# Changing a minibinder against a Spirochaetota (2Fe-2S)-binding protein

The surface this binder covers is made mostly of loops, with a few helical residues alongside. It belongs to a (2Fe-2S)-binding protein from Spirochaetota, and it mixes nonpolar prolines and valines with charged side chains, notably arginines. The 69-residue minibinder meets it with its second and third helices and the loop between them.

Target sequence: MPGITLTYVDGRRVEFEASPVVSVLVAAQRAGVALRHDCGGKAACGTCRVRVESGVTSPKTDRERHRLEAVGAGADERLACQARAGSDLRLAASLALGGPAVPGEPEGGRA

Starting binder: MMRLIRKYVRIYARRNGLSESEIRELTNIVMHGVKNEPPPESPREEEEMVRMITMMAFIHLMMRKAARQ

Co-folded model of the target and the binder:
Amino acid sequence: MPGITLTYVDGRRVEFEASPVVSVLVAAQRAGVALRHDCGGKAACGTCRVRVESGVTSPKTDRERHRLEAVGAGADERLACQARAGSDLRLAASLALGGPAVPGEPEGGRA
Amino acid sequence: MMRLIRKYVRIYARRNGLSESEIRELTNIVMHGVKNEPPPESPREEEEMVRMITMMAFIHLMMRKAARQ
């Protein structure tokens, strides 16, 4: 069973197991691990974005690819609601659990 | 749905020389994975989903086999 290490934006880390046949989001939900998913896992919002630091993930579908492009995601980012673990994964959540969802939004207080 | 599952399971079976029992196990894993998904919105999305889930189910099958040794 693949093991997931997820690092949140604040540096906190959690570990959980993920069957290769369910999404990382479903695996997190089953393990009681919080992961932002404002649209409910439909690849519609991009708030479940994670950066893949290491490991192998499932192929992208067209729906995921289009959403990633729409939110300006980096090349190493996946939507946790779509991605499955093909190996042990090290992931970093791209958004804070309560942060804004709007793609391309300027980093407000830092500007 | 079952037609697409059989299509992709047969591809992996042929390419990897899967036994009859392995084909049945792979099919069951794929069916389980599909049950965890919201309904696809089009036939194209359905085929993409099944293709992706079958690949991941094959990886899962190989992990189970390695654990049995």

All structures and binding outcomes here come from computer prediction, not from experiment. Each variant is compared with the parent, the best design up to that point.

## A57G

Q: Binder Ala57, in helix 3, only grazes target Val21. What happens when A57G removes its methyl group?

A: The variant is predicted to bind better and becomes the parent. Gly57 still just brushes Val21, while binder His60 gains a hydrogen bond to target Ser19. Glycine usually costs helix stability, but here the smaller residue may let the helix settle closer to the target.

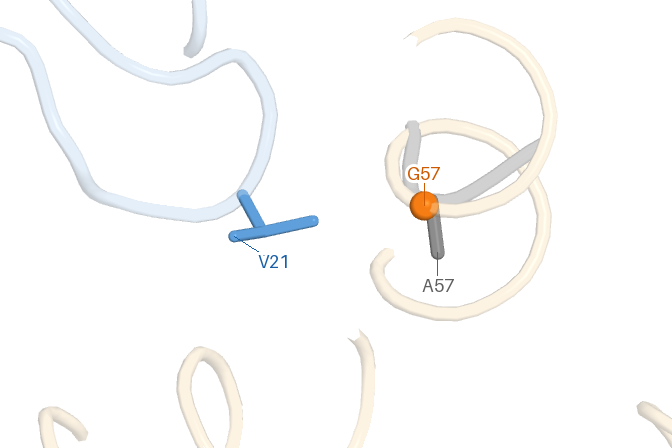
A57G beside target Val21, with the old side chain in gray, the new one in orange and target residues in blue. Dashes in these pictures mark polar contacts in a single prediction; the discussion ignores those that don't recur across predictions.

## E45D

Q: Binder Glu45, in helix 3, forms a salt bridge with target Arg63. How does E45D, with the same charge on a shorter side chain, compare?

A: It is computed to be unfavorable, and the parent stays. Asp45 still makes the salt bridge, so the contacts alone do not explain the result. Shorter reach or aspartate's lower helix propensity could be responsible.

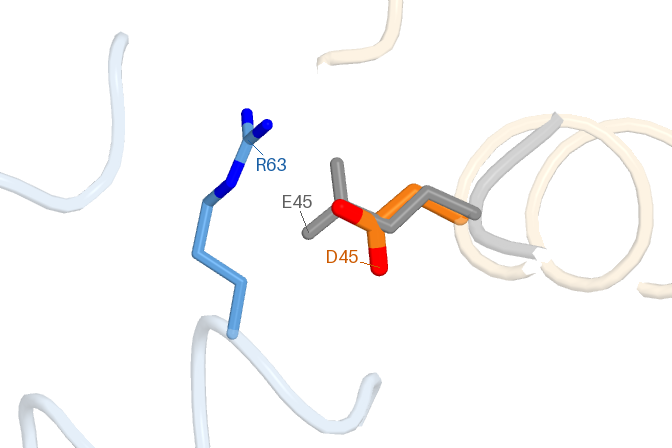
E45D and target Arg63.

## N36H and H60E

Q: Binder Asn36, in helix 2, hydrogen-bonds to target Arg30. Binder His60, in helix 3, hydrogen-bonds to target Ser19 and rests against Pro20. What do N36H and H60E do together?

A: The pair is predicted to stabilize the complex, and both changes are carried forward. His36 keeps the bond to Arg30 and adds contact with target Val26, while Glu60 preserves the interactions with Ser19 and Pro20. The histidine ring may cover more surface, and a carboxylate is a good acceptor for serine, but neither change can be credited alone.

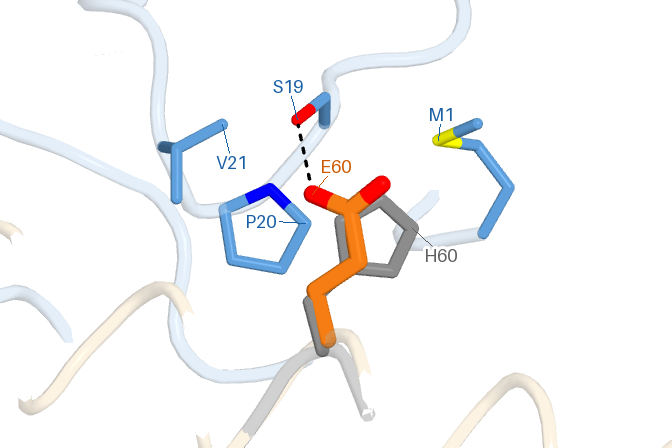
H60E with target Met1, Ser19, Pro20 and Val21.

## E37L and E41P

Q: In the binder's loop, Glu37 forms a salt bridge with target Arg84, and Glu41 lies against target Arg63 and pairs with its charge. What follows from combining E37L and E41P?

A: This variant is predicted to bind far worse and is dropped. The model cannot place it reliably on the target. Neither new residue can form a salt bridge, and proline also restricts the backbone, so either change or both could be the cause.

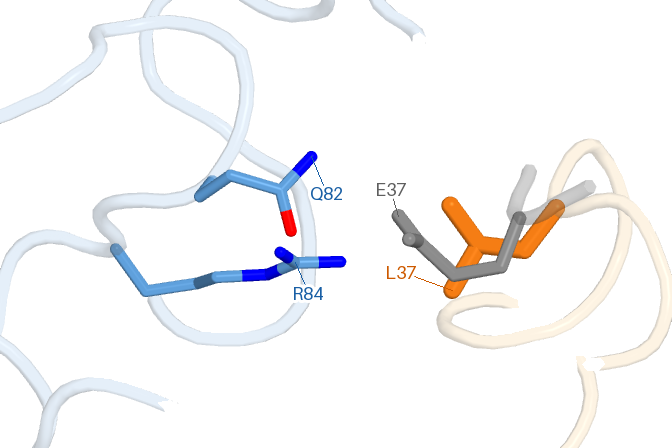
E37L near target Gln82 and Arg84, with the variant laid onto the earlier design's pose.

## E45S

Q: E45S puts a small, neutral side chain where binder Glu45 pairs with target Arg63. How does the complex respond?

A: The change is computed to be strongly unfavorable, so Glu45 stays. No dependable binding arrangement emerges. Taken with the aspartate variant, this suggests that the position needs both glutamate's charge and its length.

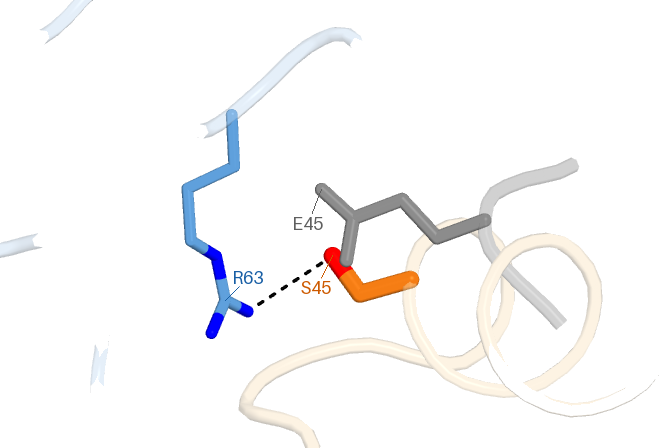
E45S and target Arg63.

## R44K

Q: Binder Arg44, early in helix 3, makes only glancing contact with target Asp62 in the current parent. What does R44K do?

A: Predicted binding is about the same, and the parent is retained. Lys44 forms a salt bridge with Asp62, yet this brings no clear gain. An exposed ion pair may earn little because water already satisfies both charges.

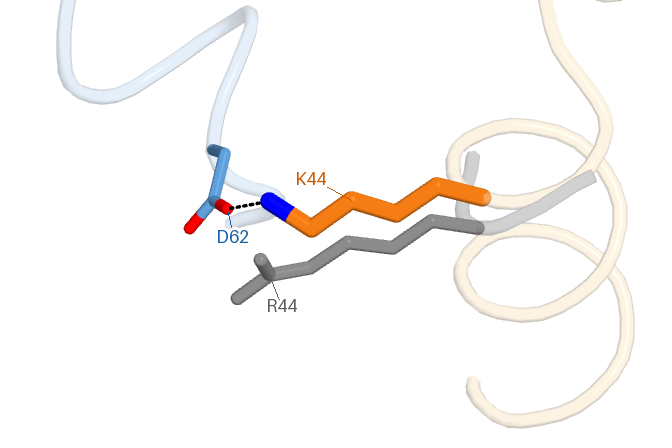
R44K and target Asp62.

## R44M

Q: R44M takes the charge off the same binder residue, which sits just at the edge of target Asp62. Does that matter?

A: The computed effect is essentially neutral, and the change is not kept. Met44 has no lasting contact with the target. Position 44 appears to contribute little, with or without a positive charge.

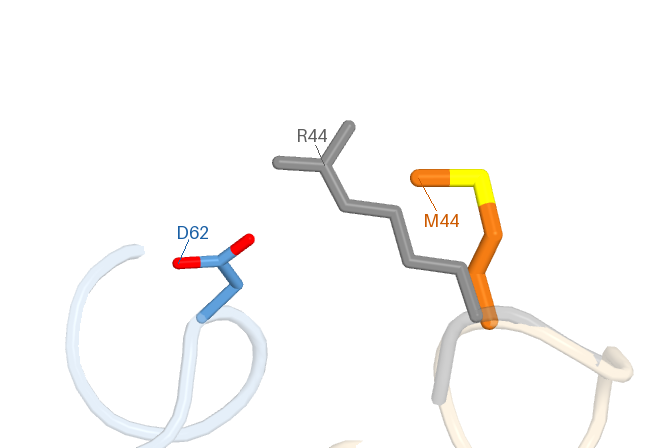
R44M and target Asp62.

## E41P

Q: Binder Glu41 touches target Arg63 and forms a salt bridge with it. What does E41P do by itself?

A: The variant is predicted to bind about as well as the parent, which stays. Pro41 still lies against Arg63 without the salt bridge, and binder Ile53 gains contact with target Val21. This bridge therefore seems dispensable. The earlier loss with E37L and E41P now points toward E37L, although that change is never tested alone.

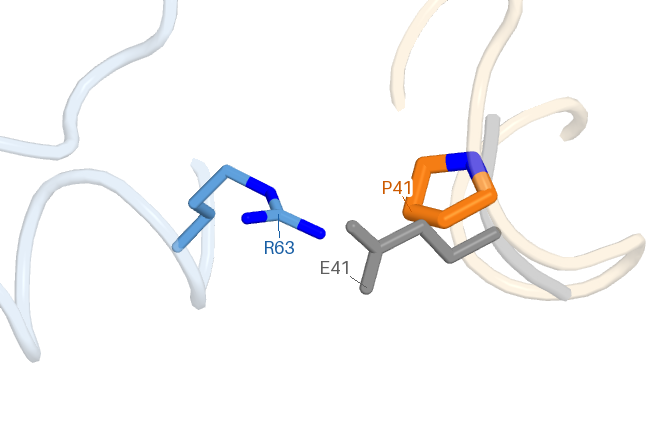
E41P and target Arg63.

## R44A and M52Q

Q: Binder Arg44 skims target Asp62, while binder Met52, in helix 3, nestles against target Ser58 and Arg84. How do R44A and M52Q fare together?

A: Predicted stability hardly moves, and neither change is adopted. Ala44 makes no persistent target contact, and Gln52 leans on target Pro59 and hydrogen-bonds to its backbone. Elsewhere, binder Ile53 picks up target Val21 and Arg84, while binder His32 loses its hydrogen bond to target Arg30. Glutamine may be tolerated because it is neutral and close to methionine in size.

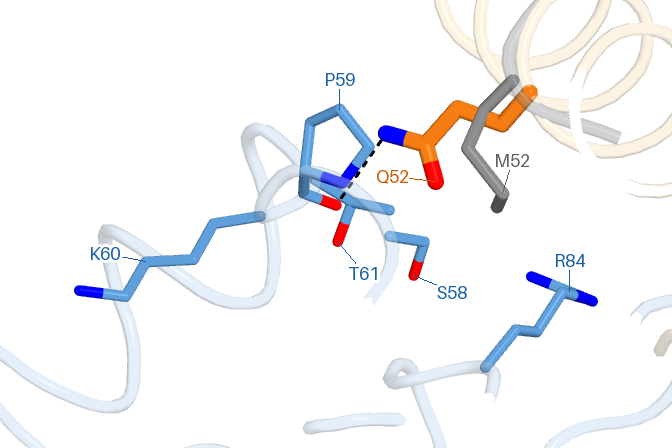
M52Q with target Ser58, Pro59, Lys60, Thr61 and Arg84.

## M56I and G57L

Q: Binder Met56, in helix 3, contacts target Pro20, Val21, Ser58 and Arg84, and neighboring Gly57 lightly touches Val21. What comes of M56I with G57L?

A: The pair is predicted to destabilize the complex greatly and is discarded. The binder's placement becomes uncertain. Branched isoleucine may fit poorly where flexible methionine sits, and leucine adds bulk where going from alanine to glycine helped. The two effects cannot be separated here.

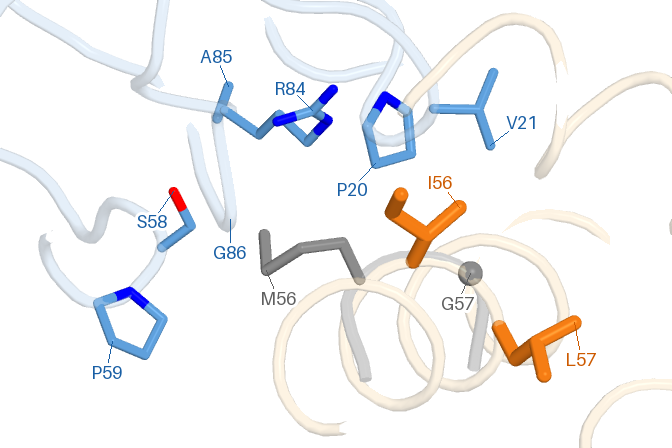
M56I and G57L with target Pro20, Val21, Ser58, Pro59, Arg84, Ala85 and Gly86.

## I29V and M52W

Q: Binder Ile29, in helix 2, rests on target Val21, and binder Met52 on target Ser58 and Arg84. What is the effect of I29V with M52W?

A: Much worse binding is predicted, so the parent stands. The model finds no convincing fit. Valine could weaken the contact with Val21, and tryptophan could crowd the Ser58 and Arg84 site, but this variant cannot distinguish the two.

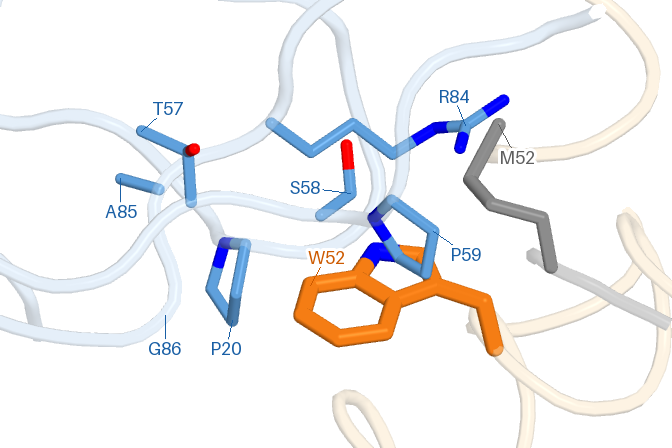
M52W in the double variant, with target Pro20, Thr57, Ser58, Pro59, Arg84, Ala85 and Gly86.

## M52W

Q: What if M52W comes alone, replacing the binder methionine that lies against target Ser58 and Arg84?

A: It is computed to be highly unfavorable and is rejected. Again there is no trustworthy docked position. Tryptophan is enough to produce such a loss, probably because its rigid rings are too large for this site. The effect of I29V remains unknown.

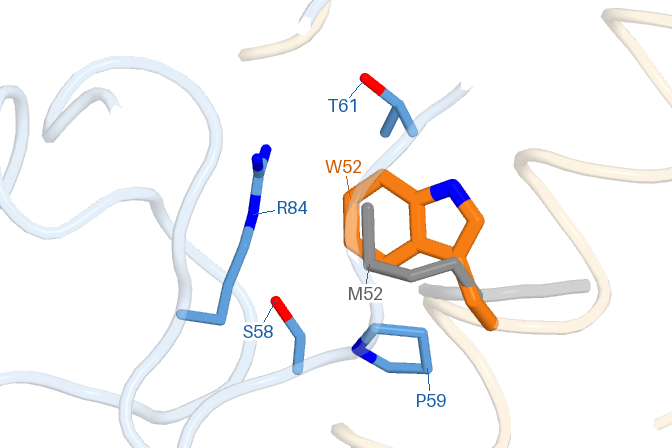
M52W with target Ser58, Pro59, Thr61 and Arg84.

## I29E and E41K

Q: Binder Ile29 contacts target Val21, and binder Glu41 pairs with target Arg63. How do I29E and E41K affect the interface?

A: The variant is predicted to bind worse and is set aside. Glu29 only skirts target Ser19 and Val21, Lys41 puts a positive charge near Arg63, and binder Met56 loses contact with Val21. Since proline is tolerated at position 41, the missing salt bridge is an unlikely explanation by itself. Charge repulsion, poorer nonpolar packing or both are more plausible.

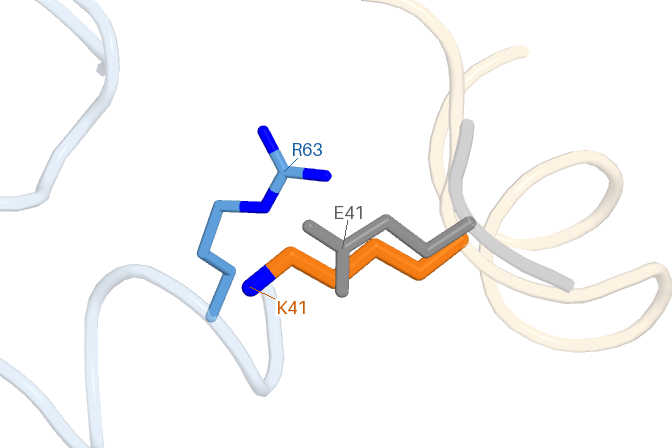
E41K and target Arg63.

## M56D

Q: Binder Met56 reaches across target Pro20, Val21, Ser58 and Arg84. What does the short, acidic side chain of M56D do there?

A: The change is predicted to destabilize the complex severely, and Met56 stays. The binder adopts a different pose, in which Asp56 hydrogen-bonds to target His37. Aspartate probably cannot replace methionine's broad packing, and burying a charge beside proline and valine would be costly.

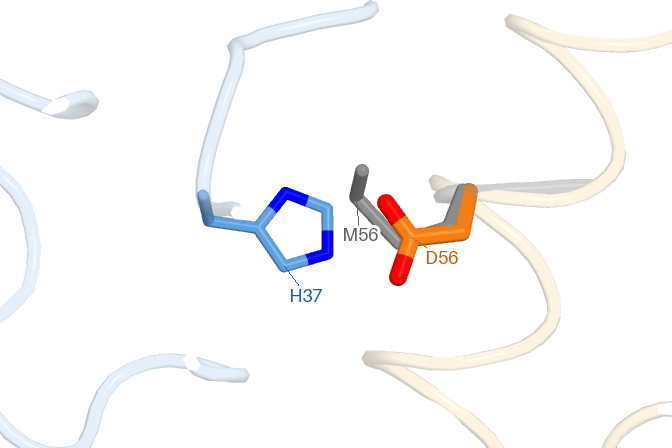
M56D and target His37, with the old binder laid onto the new pose.

## H32E

Q: Binder His32, in helix 2, hydrogen-bonds to target Arg30. How does H32E compare?

A: Better binding is predicted, and this variant becomes the parent. Glu32 forms a salt bridge with Arg30. Binder Ile59 also gains contact with target Pro20, while binder Met56 loses contact with target Val21. The likely benefit is that a negatively charged partner suits arginine better than a mostly neutral histidine does.

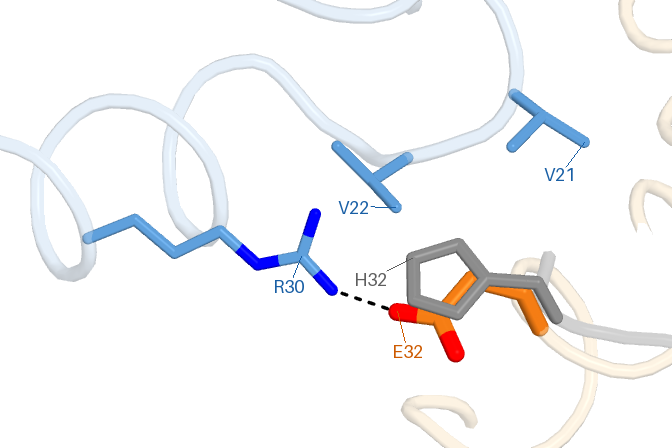
H32E with target Val21, Val22 and Arg30.

## E22D

Q: Binder Glu22, in helix 2, has no consistent contact with the target. Does E22D make a difference?

A: Computed binding is practically unchanged, and the parent is kept. Asp22 also stays clear of the target, which is presumably why the shorter side chain matters so little.

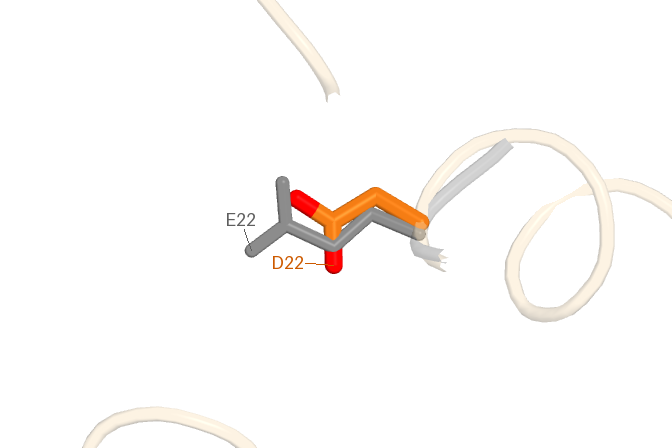
E22D, with no target residue close enough to be drawn.

## P43A

Q: Binder Pro43, at the start of helix 3, does not regularly touch the target. What happens with P43A?

A: The complex is predicted to be about as stable as before, and the change is not taken up. Ala43 makes no regular contact either. Proline's rigidity seems unnecessary for positioning this helix.

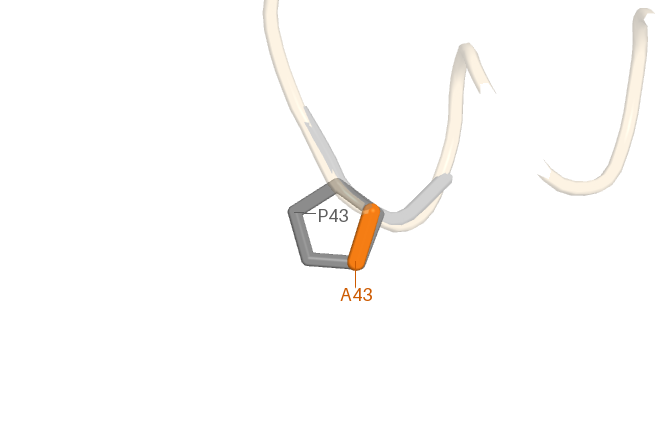
P43A, with no target residue near enough to show.

## M52E

Q: Binder Met52 sits against target Ser58 and Arg84. What results when M52E places a negative charge there?

A: The variant is predicted to bind much worse and is not kept. This is despite Glu52 making a hydrogen bond to Ser58 and a salt bridge with Arg84. Binder His36 and Met56 also gain packing with target Arg30 and Val21, respectively, while binder Glu48 and Ile59 lose it with target Asp62 and Pro20.

The contacts alone do not account for so large a loss. Given that neutral glutamine is tolerated alongside R44A, the cost of stripping water from a charge may outweigh the new bonds.

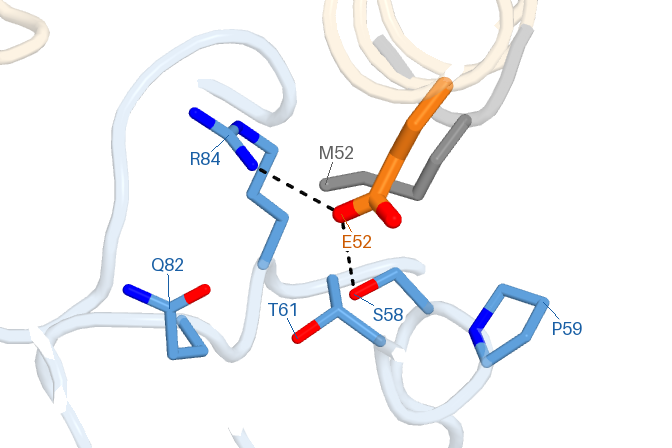
M52E with target Ser58, Pro59, Thr61, Gln82 and Arg84.

## E48A

Q: Binder Glu48, in helix 3, lies against target Thr61 and Asp62 and hydrogen-bonds to the Asp62 backbone, close to that residue's negative charge. What does E48A do?

A: It is computed to be very unfavorable, so Glu48 remains. Ala48 loses sustained contact with the target, although the backbone of binder Pro39 gains a hydrogen bond to target Arg63. Glutamate's packing and backbone bond apparently outweigh any repulsion from Asp62.

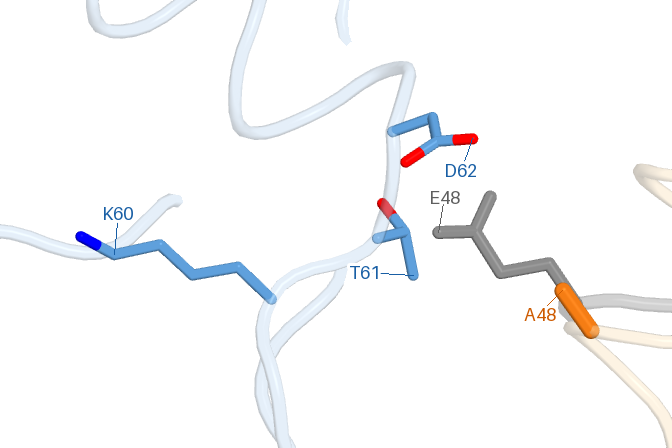
E48A with target Lys60, Thr61 and Asp62.

## What this target wants from a binder

The best design carries H32E, N36H, A57G and H60E. It is predicted to bind far better than the starting binder, and its interface is modelled with confidence.

Final binder: MMRLIRKYVRIYARRNGLSESEIRELTNIVMEGVKHEPPPESPREEEEMVRMITMMGFIELMMRKAARQ

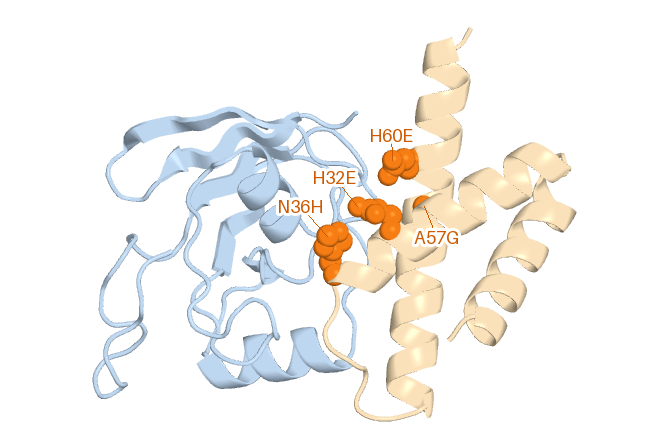
The final complex, with the target in pale blue, the binder in pale orange and side chains that differ from the start as orange spheres.

The predictions favor glutamates facing the target's arginines: binder Glu32 at Arg30, Glu45 at Arg63 and, on less direct evidence, Glu37 at Arg84. They also favor keeping binder Glu48 against the backbone of target Asp62. Binder His36, beside target Val26 and Arg30, and Glu60, beside target Ser19 and Pro20, are supported as a pair.

Along helix 3, the predictions favor a flexible, uncharged side chain of moderate size at binder position 52, methionine at 56 and glycine at 57. Binder Ile29, Met55, Ile59 and Met63 add nonpolar contacts with target Val21, Pro59, Pro20 and Pro2, though none is tested alone. Binder positions 22, 43 and 44 tolerate the changes tried, and 41 accepts proline.

The models argue against shortening binder residues 45 or 48, putting tryptophan at 52, or placing an acid at 52 or 56. A new salt bridge is not enough by itself: its predicted value on this surface depends on where it sits and what it replaces.